User: The target is the small ribosomal subunit protein bS16 from Candidatus Woesebacteria, or possibly one domain of it, and the binder is a nanobody.

Target sequence: MIKIRLSRLGKRNKPFYRIVAIDESKKREGEPREVLGFWNPVKKEFKINQEKLEDWLKKGAVLNQSVKNLLGK

Starting nanobody: EVKLVESGGGLVQPGGSLRLSCAASGSSFDFVLMGWYRQTPGKQRDLVADIYYLGNTNYGDSVKGRFTISRDNTKNTVYLQMNSLKPEDTAVYYCYGRVGNSPNYWGQGTQVTVSS

In silico complex, binder last:
Amino acid sequence: MIKIRLSRLGKRNKPFYRIVAIDESKKREGEPREVLGFWNPVKKEFKINQEKLEDWLKKGAVLNQSVKNLLGK
Amino acid sequence: EVKLVESGGGLVQPGGSLRLSCAASGSSFDFVLMGWYRQTPGKQRDLVADIYYLGNTNYGDSVKGRFTISRDNTKNTVYLQMNSLKPEDTAVYYCYGRVGNSPNYWGQGTQVTVSS
């Protein structure tokens, strides 16, 4: 199952995230299928490529809860 | 610089319709919430309608069933379809946008006048 989720950049305590489409059925830390945008919690700003997001949703991808919370339900 | 630009206001007879648009430009980010407030002279701004990025909507009680809000995230634009307009809908309509917990961004306002 493909999920749309936040993926943290780096291992330091510098919060910055990519918004990604990724195959959740694989438990390994593999590359995401596609990067859709970003979330910057310091600035409280996000950007999503809406066309790519819509394409993944049409293919049956599911938003995880953290992305739903970010986008306001 | 982030700018919100309203369009679609004007003069219309009671029972008529108008469609407001508000386009955001100059931002490297998207808005969580976009919508409209309205204000008559001497009164507070009142919520008309707003809509979240994923499409959940809120409406003021006085406009439910008559107004419909929508947004096009690819254009960073929000729309307000106003049907069955009444004289009491006369006001300046202000577009707004919110980013996370940031202060709201506001447009300059567009006048809507409902009069015979």
């Amino acid at each position: 199952m493909i999920k749309i989720r936040l993926s943290r950049l780096g291992k330091r305590n510098k919060p910055f995230y990519r918004i990604v489409a990724i195959d959740e059925s694989k438990k390994r830390e593999g590359e995401p299928r596609e990067v859709l945008g970003f979330w910057n919690p310091v600035k409280k700003e996000f950007k999503i490529n809406q066309e790519k997001l819509e394409d993944w949703l049409k293919k049956g991808a599911v938003l995880n809860q953290s992305v739903k919370n970010l986008l306001g339900k | 610089e982030v700018k919100l630009v309203e369009s679609g206001g004007g003069l219309v007879q009671p029972g008529g319709s108008l469609r407001l648009s508000c386009a955001a430009s100059g931002s490297s980010f998207d808005f969580v919430l976009m919508g409209w407030y309205r204000q008559t002279p001497g009164k507070q701004r009142d919520l008309v309608a707003d809509i979240y990025y994923l499409g959940n909507t809120n409406y003021g009680d006085s406009v439910k069933g008559r107004f419909t809000i929508s947004r096009d995230n690819t254009k960073n634009t929000v729309y307000l379809q106003m049907n069955s307009l009444k004289p009491e809908d006369t006001a300046v309509y202000y577009c707004y946008g919110r980013v996370g917990n940031s202060p709201n961004y506001w447009g300059q306002g567009t006048q809507v006048t409902v009069s015979s």

Where is the site?

Advisor: The nanobody sits against the target's strand from E45 to I48, the helical residues Q50 and L71, and the chain's end at G72 and K73, mainly using CDR1 and CDR2. Numbering runs sequentially along each chain, with no antibody scheme. All structures and changes in binding here are computed, not measured.

User: Rate D30S+Y52L as positive, negative, or null for affinity.

Advisor: Negative, by the prediction. In CDR1, D30 forms a salt bridge with the target's K47 and hydrogen bonds to the backbone of F46 and I48. In CDR2, Y52 rests on the target's G72. Serine drops the charge and leucine the ring, but this design has no reliable placement, so neither can be singled out. The starting design remains the running best.

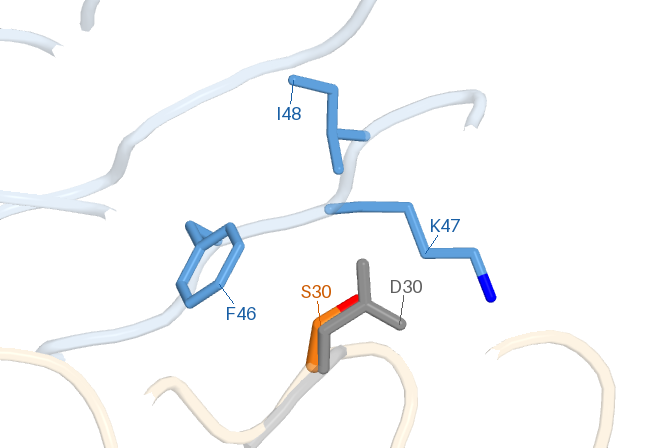
D30S beside the target's F46, K47 and I48, with the old side chain gray, the new one orange and target residues blue. Each close-up shows one of several predicted models, with close polar atoms joined by dashes; some don't hold up in repeat predictions, and the text doesn't count them.

User: Assuming the G100Y+S102Y variant were built, would it beat the running best at binding the target?

Advisor: Probably not; they are predicted to be about even. In CDR3, G100 only grazes the target's K44, whereas Y100 lies against W39 and K44. S102 brushes the target's K43 and K44, and Y102 finds no lasting partner. The added aromatic surface brings no clear net gain, and neither substitution is kept.

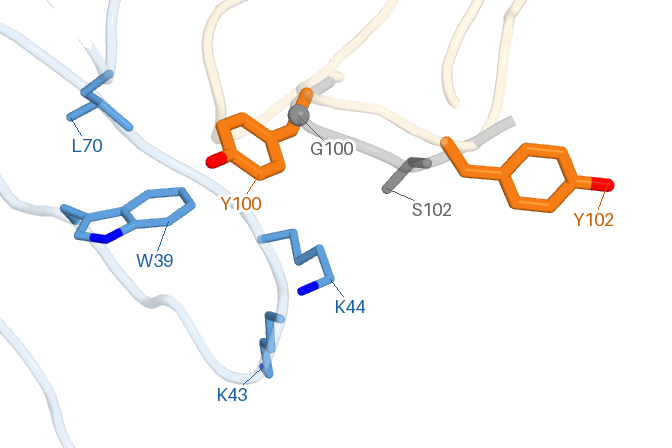
G100Y+S102Y with the target's W39, K43, K44 and L70.

User: Does D30S+F31L+V32Q give this binder better affinity for the target than the running best has?

Advisor: Yes, better predicted affinity, and this becomes the running best. S30 gives up the salt bridge to the target's K47 but keeps the backbone pairing with F46, so that charge appears dispensable. Binder position 31 hardly reaches F46 with either side chain. V32 leans on the target's F46, while the longer, polar Q32 hydrogen bonds to the backbone of N69 and L70 and touches G72.

Elsewhere, the binder's Y53 gains a backbone hydrogen bond with the target's L71, F29 meets F38, and V99 meets W39. The three substitutions share the credit.

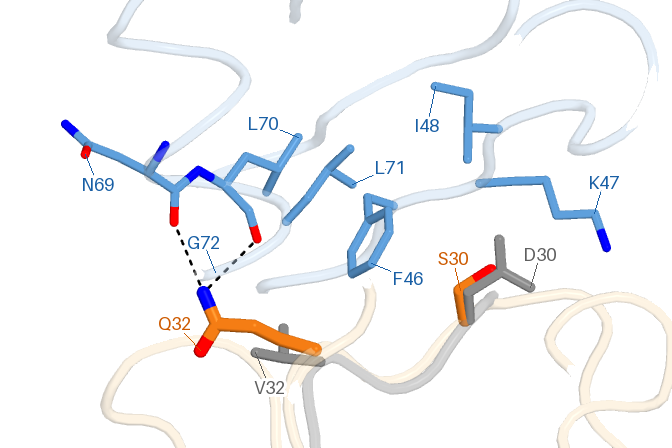
V32Q and D30S among the target's F46, K47, N69, L70 and G72.

User: Rate Q32M+L33T as positive, negative, or null for affinity.

Advisor: Strongly negative, the prediction says, so neither is kept. Methionine cannot make Q32's side-chain hydrogen bonds to the target's N69 and L70, and the neighboring L33 has no regular contact to lose. The design finds no dependable binding position, which leaves the cause open.

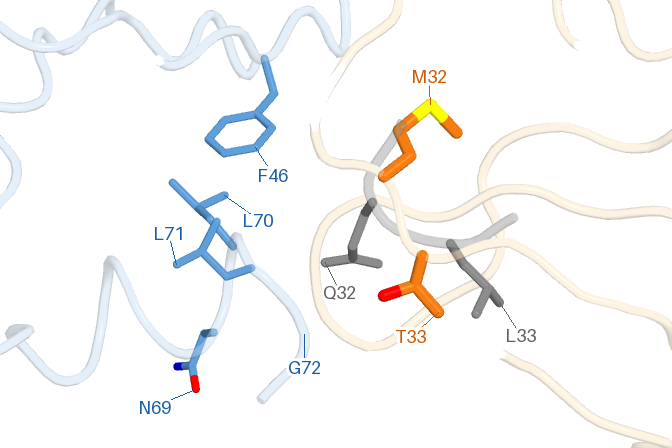
Q32M+L33T near the target's F46, N69, L70 and L71.

User: Assuming the S28T+Q32M variant were built, would it beat the running best at binding the target?

Advisor: Probably not; it is expected to fall far short. S28 in CDR1 has a hydrogen bond involving backbone with the target's K47, and Q32 again loses its amide. No trustworthy complex emerges. Q32M is common to both setbacks, which suggests it fits poorly in the loop as it stands, though it is not tested alone.

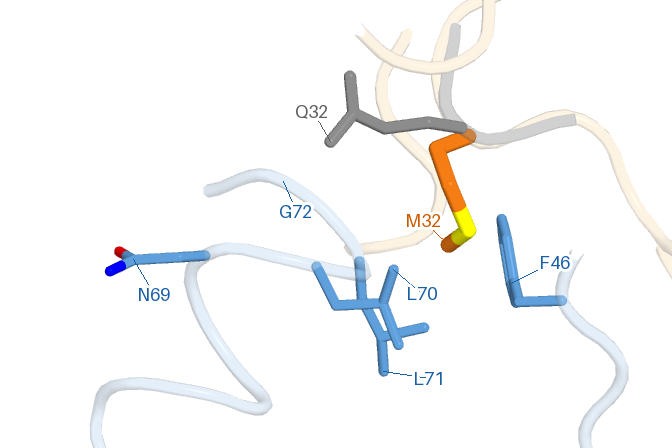
Q32M, laid onto the earlier design's pose, with the target's F46, N69, L70 and L71.

User: Does F29S+Q32M give this binder better affinity for the target than the running best has?

Advisor: Yes, the computed affinity improves, making this the running best. F29 lies against the target's F38 and E45; the small S29 keeps E45 and hydrogen bonds to the backbone of F46. M32 trades glutamine's hydrogen bonds for a place among the target's W39, F46, L70 and L71, a hydrophobic patch suited to a flexible, nonpolar side chain.

CDR2 shifts too. Y52 reaches the target's L71, and L54 gains contact with L53 and a backbone hydrogen bond with L71, while the binder's Y53, N73 and T74 stop pressing against Q50. Perhaps removing the ring at 29 lets the loop seat methionine, so the gain belongs to the pair.

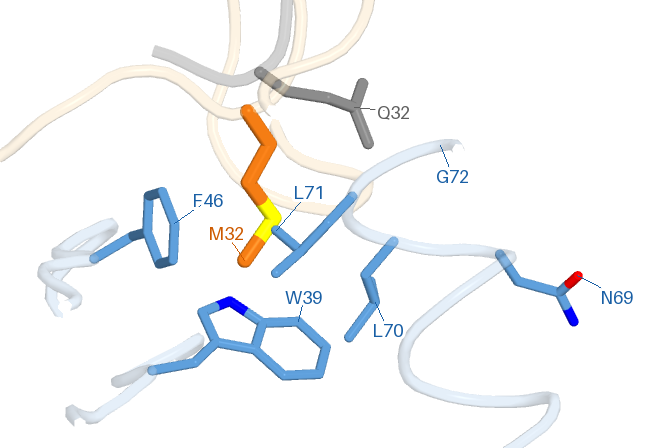
Q32M with the target's W39, F46, L70 and L71.

User: Rate L31A+V99Y+S102F as positive, negative, or null for affinity.

Advisor: Most likely very negative, as modelled. L31 only skims the target's F46, but in CDR3, V99 sits against K44 and E45, and S102 against K44. Two new rings could crowd that strand, or alanine could leave CDR1 less supported. Without a credible placement these remain guesses, and the running best stands.

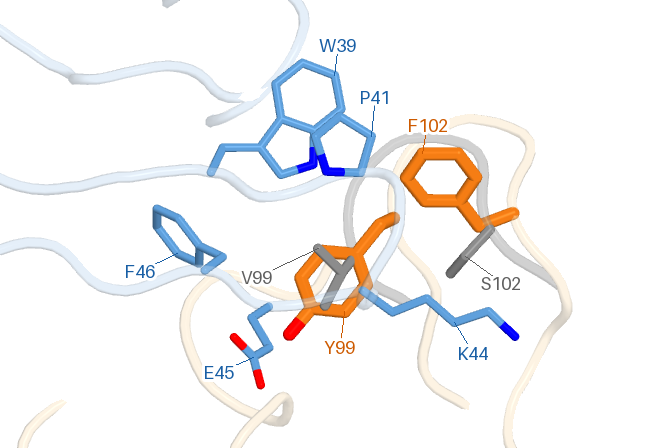
V99Y+S102F, laid onto the earlier design's pose, near the target's W39, K44, E45 and F46.

User: Assuming the N56I+G100L variant were built, would it beat the running best at binding the target?

Advisor: Probably not; the prediction puts it far behind. N56 in CDR2 touches the target's G72 and pairs with its backbone, while G100 is marginally in reach of W39 and L70. Branched isoleucine may disfavor the shape N56 adopts, but the variant has no convincing bound arrangement to check that against.

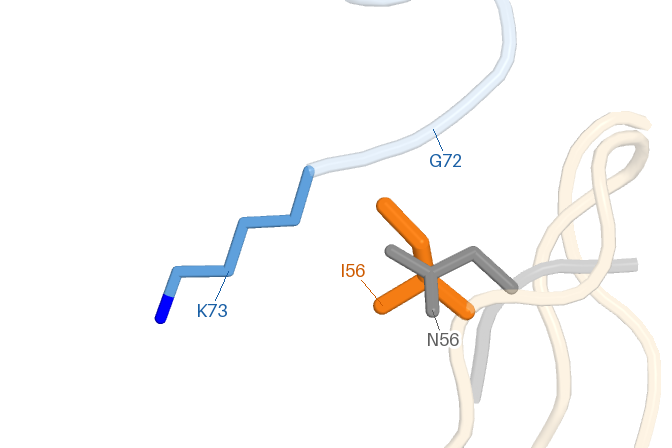
N56I beside the target's G72 and K73.

User: Does L31W+P103N give this binder better affinity for the target than the running best has?

Advisor: No, much poorer predicted affinity. L31 and CDR3's P103 make only glancing contact, with the target's F46 and K44 respectively, yet the variant cannot be placed with any certainty. The contacts do not explain this; tryptophan's bulk or the loss of proline's rigidity might alter the loops.

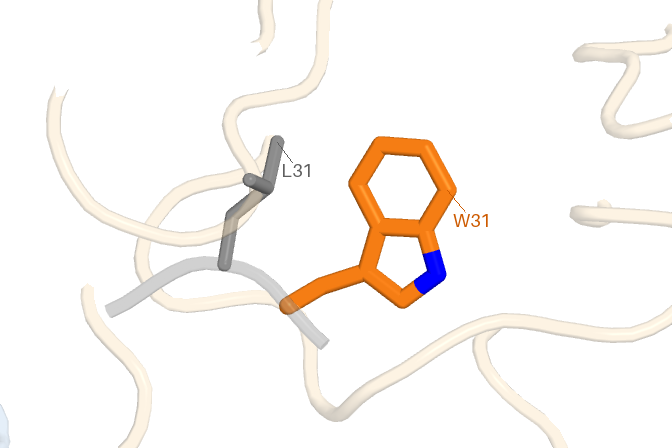
L31W, with no target residue close enough to be drawn.

User: Rate Y53A+G55N as positive, negative, or null for affinity.

Advisor: Heavily negative in the prediction, with no settled binding position. The binder's Y53 covers the target's F46, I48 and L71 and pairs with the backbone of L71, while G55 pairs with that of G72. Alanine removes a broad hydrophobic contact, and asparagine may strain a turn that suits glycine. Either could be responsible.

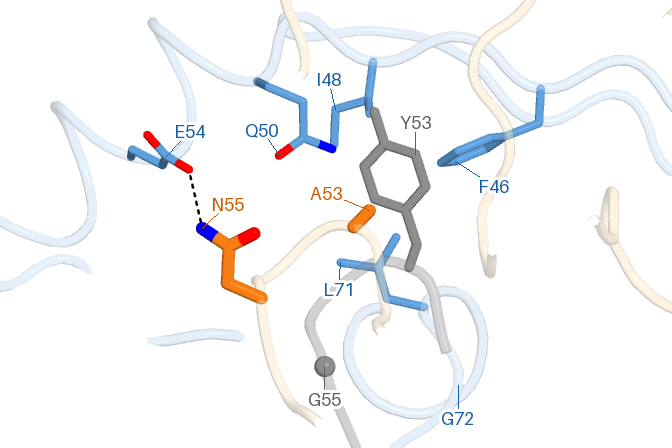
Y53A+G55N with the target's F46, I48, L71 and G72.

User: Assuming the S29Y+Y53N variant were built, would it beat the running best at binding the target?

Advisor: Probably not; it is predicted to trail by a wide margin, and its placement is unreliable. Tyrosine returns bulk to where S29 hydrogen bonds to the target's F46. Small, polar asparagine is a poor stand-in for Y53 against F46, I48 and L71. Both designs lacking that ring fare badly, which suggests it matters, although each carries another substitution.

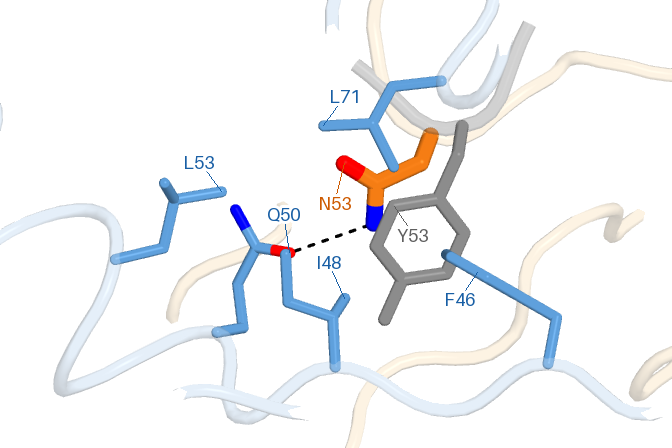
Y53N near the target's F46, I48, Q50 and L71.

User: Does L31F+L33T give this binder better affinity for the target than the running best has?

Advisor: Yes, better affinity is predicted, and the pair is carried into a new running best. F31, the starting residue restored, only grazes the target's F46, as L31 does, and position 33 has no consistent contact before or after.

The differences lie elsewhere. The binder's R98 hydrogen bonds to the backbone of the target's L70, N104 meets K44, and Y53 again rests against Q50. Meanwhile L54 leaves the target's L53, and N56 lets go of G72. The benefit is presumably indirect, through how the loops are held.

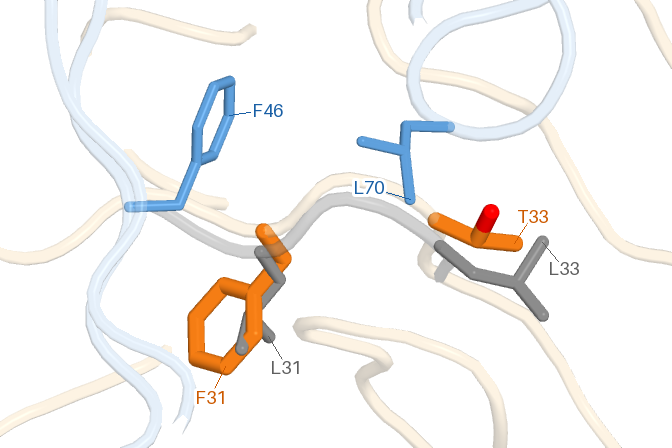
L31F+L33T with the target's F46 and L70.

User: Rate Y52L+Y105F as positive, negative, or null for affinity.

Advisor: Sharply negative, according to the prediction. Y52 spans the target's L70, L71 and G72, whereas L52 reaches only G72. In CDR3, Y105 lies along the target's K44 and hydrogen bonds to its backbone; F105, lacking the hydroxyl, makes no sustained contact. Both edges of the interface thin out, and neither substitution is kept.

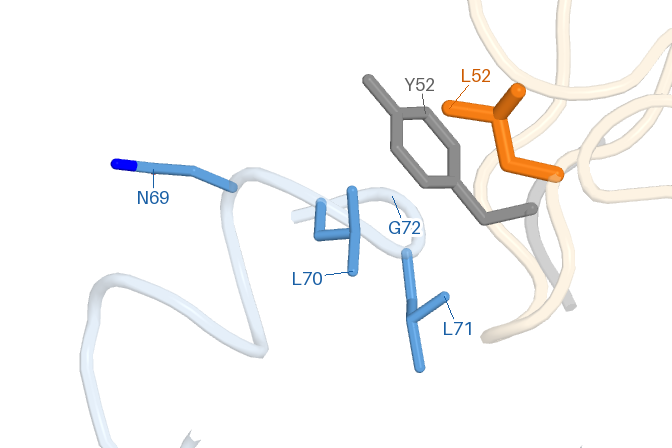
Y52L beside the target's L70, L71 and G72.

User: Assuming the S28T+Y105F variant were built, would it beat the running best at binding the target?

Advisor: Probably not; they come out roughly level in the prediction, so the running best stays. Position 28 just brushes the target's K47 either way. F105 loses the hydrogen bond but here stays against the target's K44, where S102 joins it and N104 withdraws. The binder's Y53 and R98 also lose their hydrogen bonds to Q50 and L70. The hydroxyl at 105 seems dispensable here, casting suspicion on Y52L in the previous design.

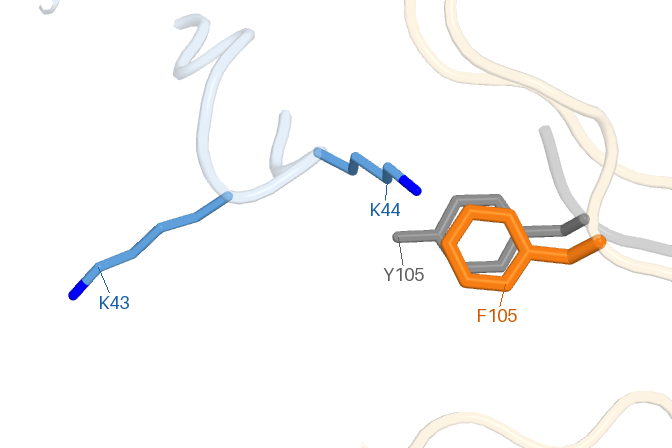
Y105F beside the target's K43 and K44.

User: Does S28T+Y52L give this binder better affinity for the target than the running best has?

Advisor: No, poorer computed affinity. T28 remains at the fringe of the target's K47. L52 holds L71 and G72 but misses L70, and the binder's L54 gaining the target's L53 and K73 does not compensate. Every design with Y52L falls behind, so tyrosine's broad ring probably covers this helix end better.

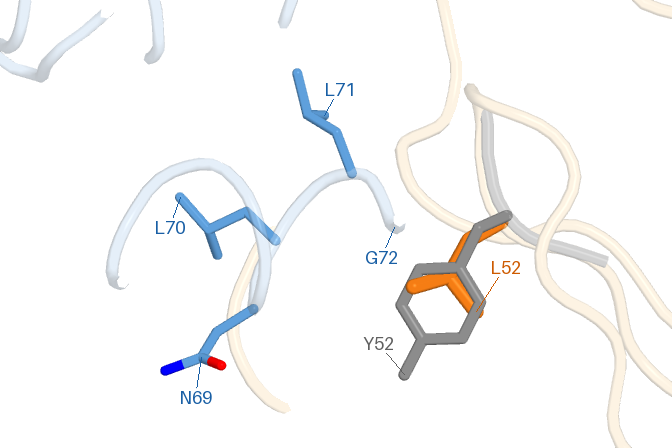
Y52L with the target's N69, L70, L71 and G72.

User: Rate S28G+R98E as positive, negative, or null for affinity.

Advisor: Negative, going by the prediction. G28, like serine, scarcely reaches the target's K47. R98 in CDR3 hydrogen bonds to the backbone of the target's L70, while E98 stays out of regular contact. Exposed carbonyls at a helix end suit a positive hydrogen-bond donor, which glutamate is not, though glycine's flexibility may also contribute. The binder's Y52 slips off L70 as well, and N56 gains a hydrogen bond to the backbone of G72.

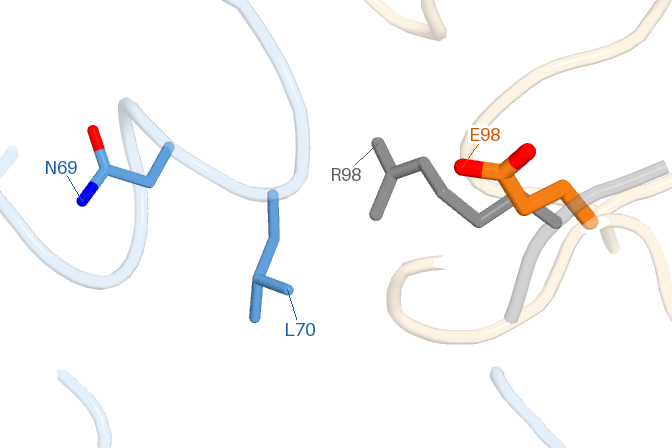
R98E near the target's N69 and L70.

User: Which design is best overall?

Advisor: The one reached with L31F+L33T. It differs from the start by F29S+D30S+V32M+L33T and is predicted to bind far better, with a confidently modelled interface.

Final sequence: EVKLVESGGGLVQPGGSLRLSCAASGSSSSFMTMGWYRQTPGKQRDLVADIYYLGNTNYGDSVKGRFTISRDNTKNTVYLQMNSLKPEDTAVYYCYGRVGNSPNYWGQGTQVTVSS

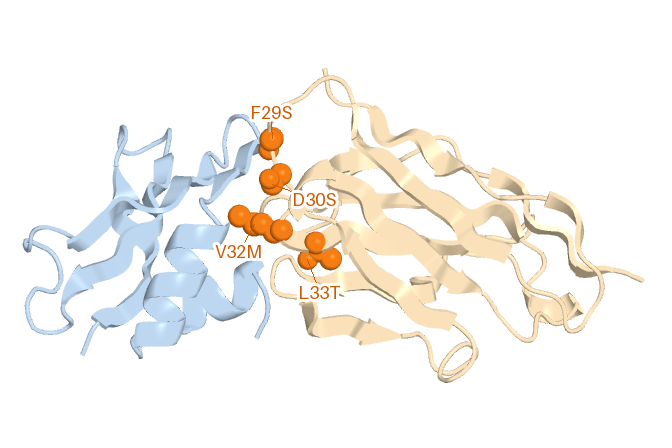
The whole final complex, with the target pale blue, the binder pale orange and side chains that differ from the start as orange spheres.

User: What does this target want from a binder?

Advisor: The predictions favor hydrophobic cover for the target's W39, F46, I48, L70 and L71, edged by hydrogen bonds to its backbone. On the binder, that means methionine at 32 together with a small serine at 29, and tyrosines at 52 and 53. S29 and S30 hydrogen bond to the target's F46, and Y53 and L54 to L71, with no need for a salt bridge to K47. R98 supplies a donor for the target's L70, V99 and Y105 line the strand around K44, and F31 with T33 seems to help indirectly.

The predictions disfavor smaller side chains at binder positions 52 and 53, an acid at 98, and methionine at 32 while 29 is bulky. Extra bulk in CDR3 brings no predicted gain. All of these preferences come from combined substitutions, so each may depend on its neighbors.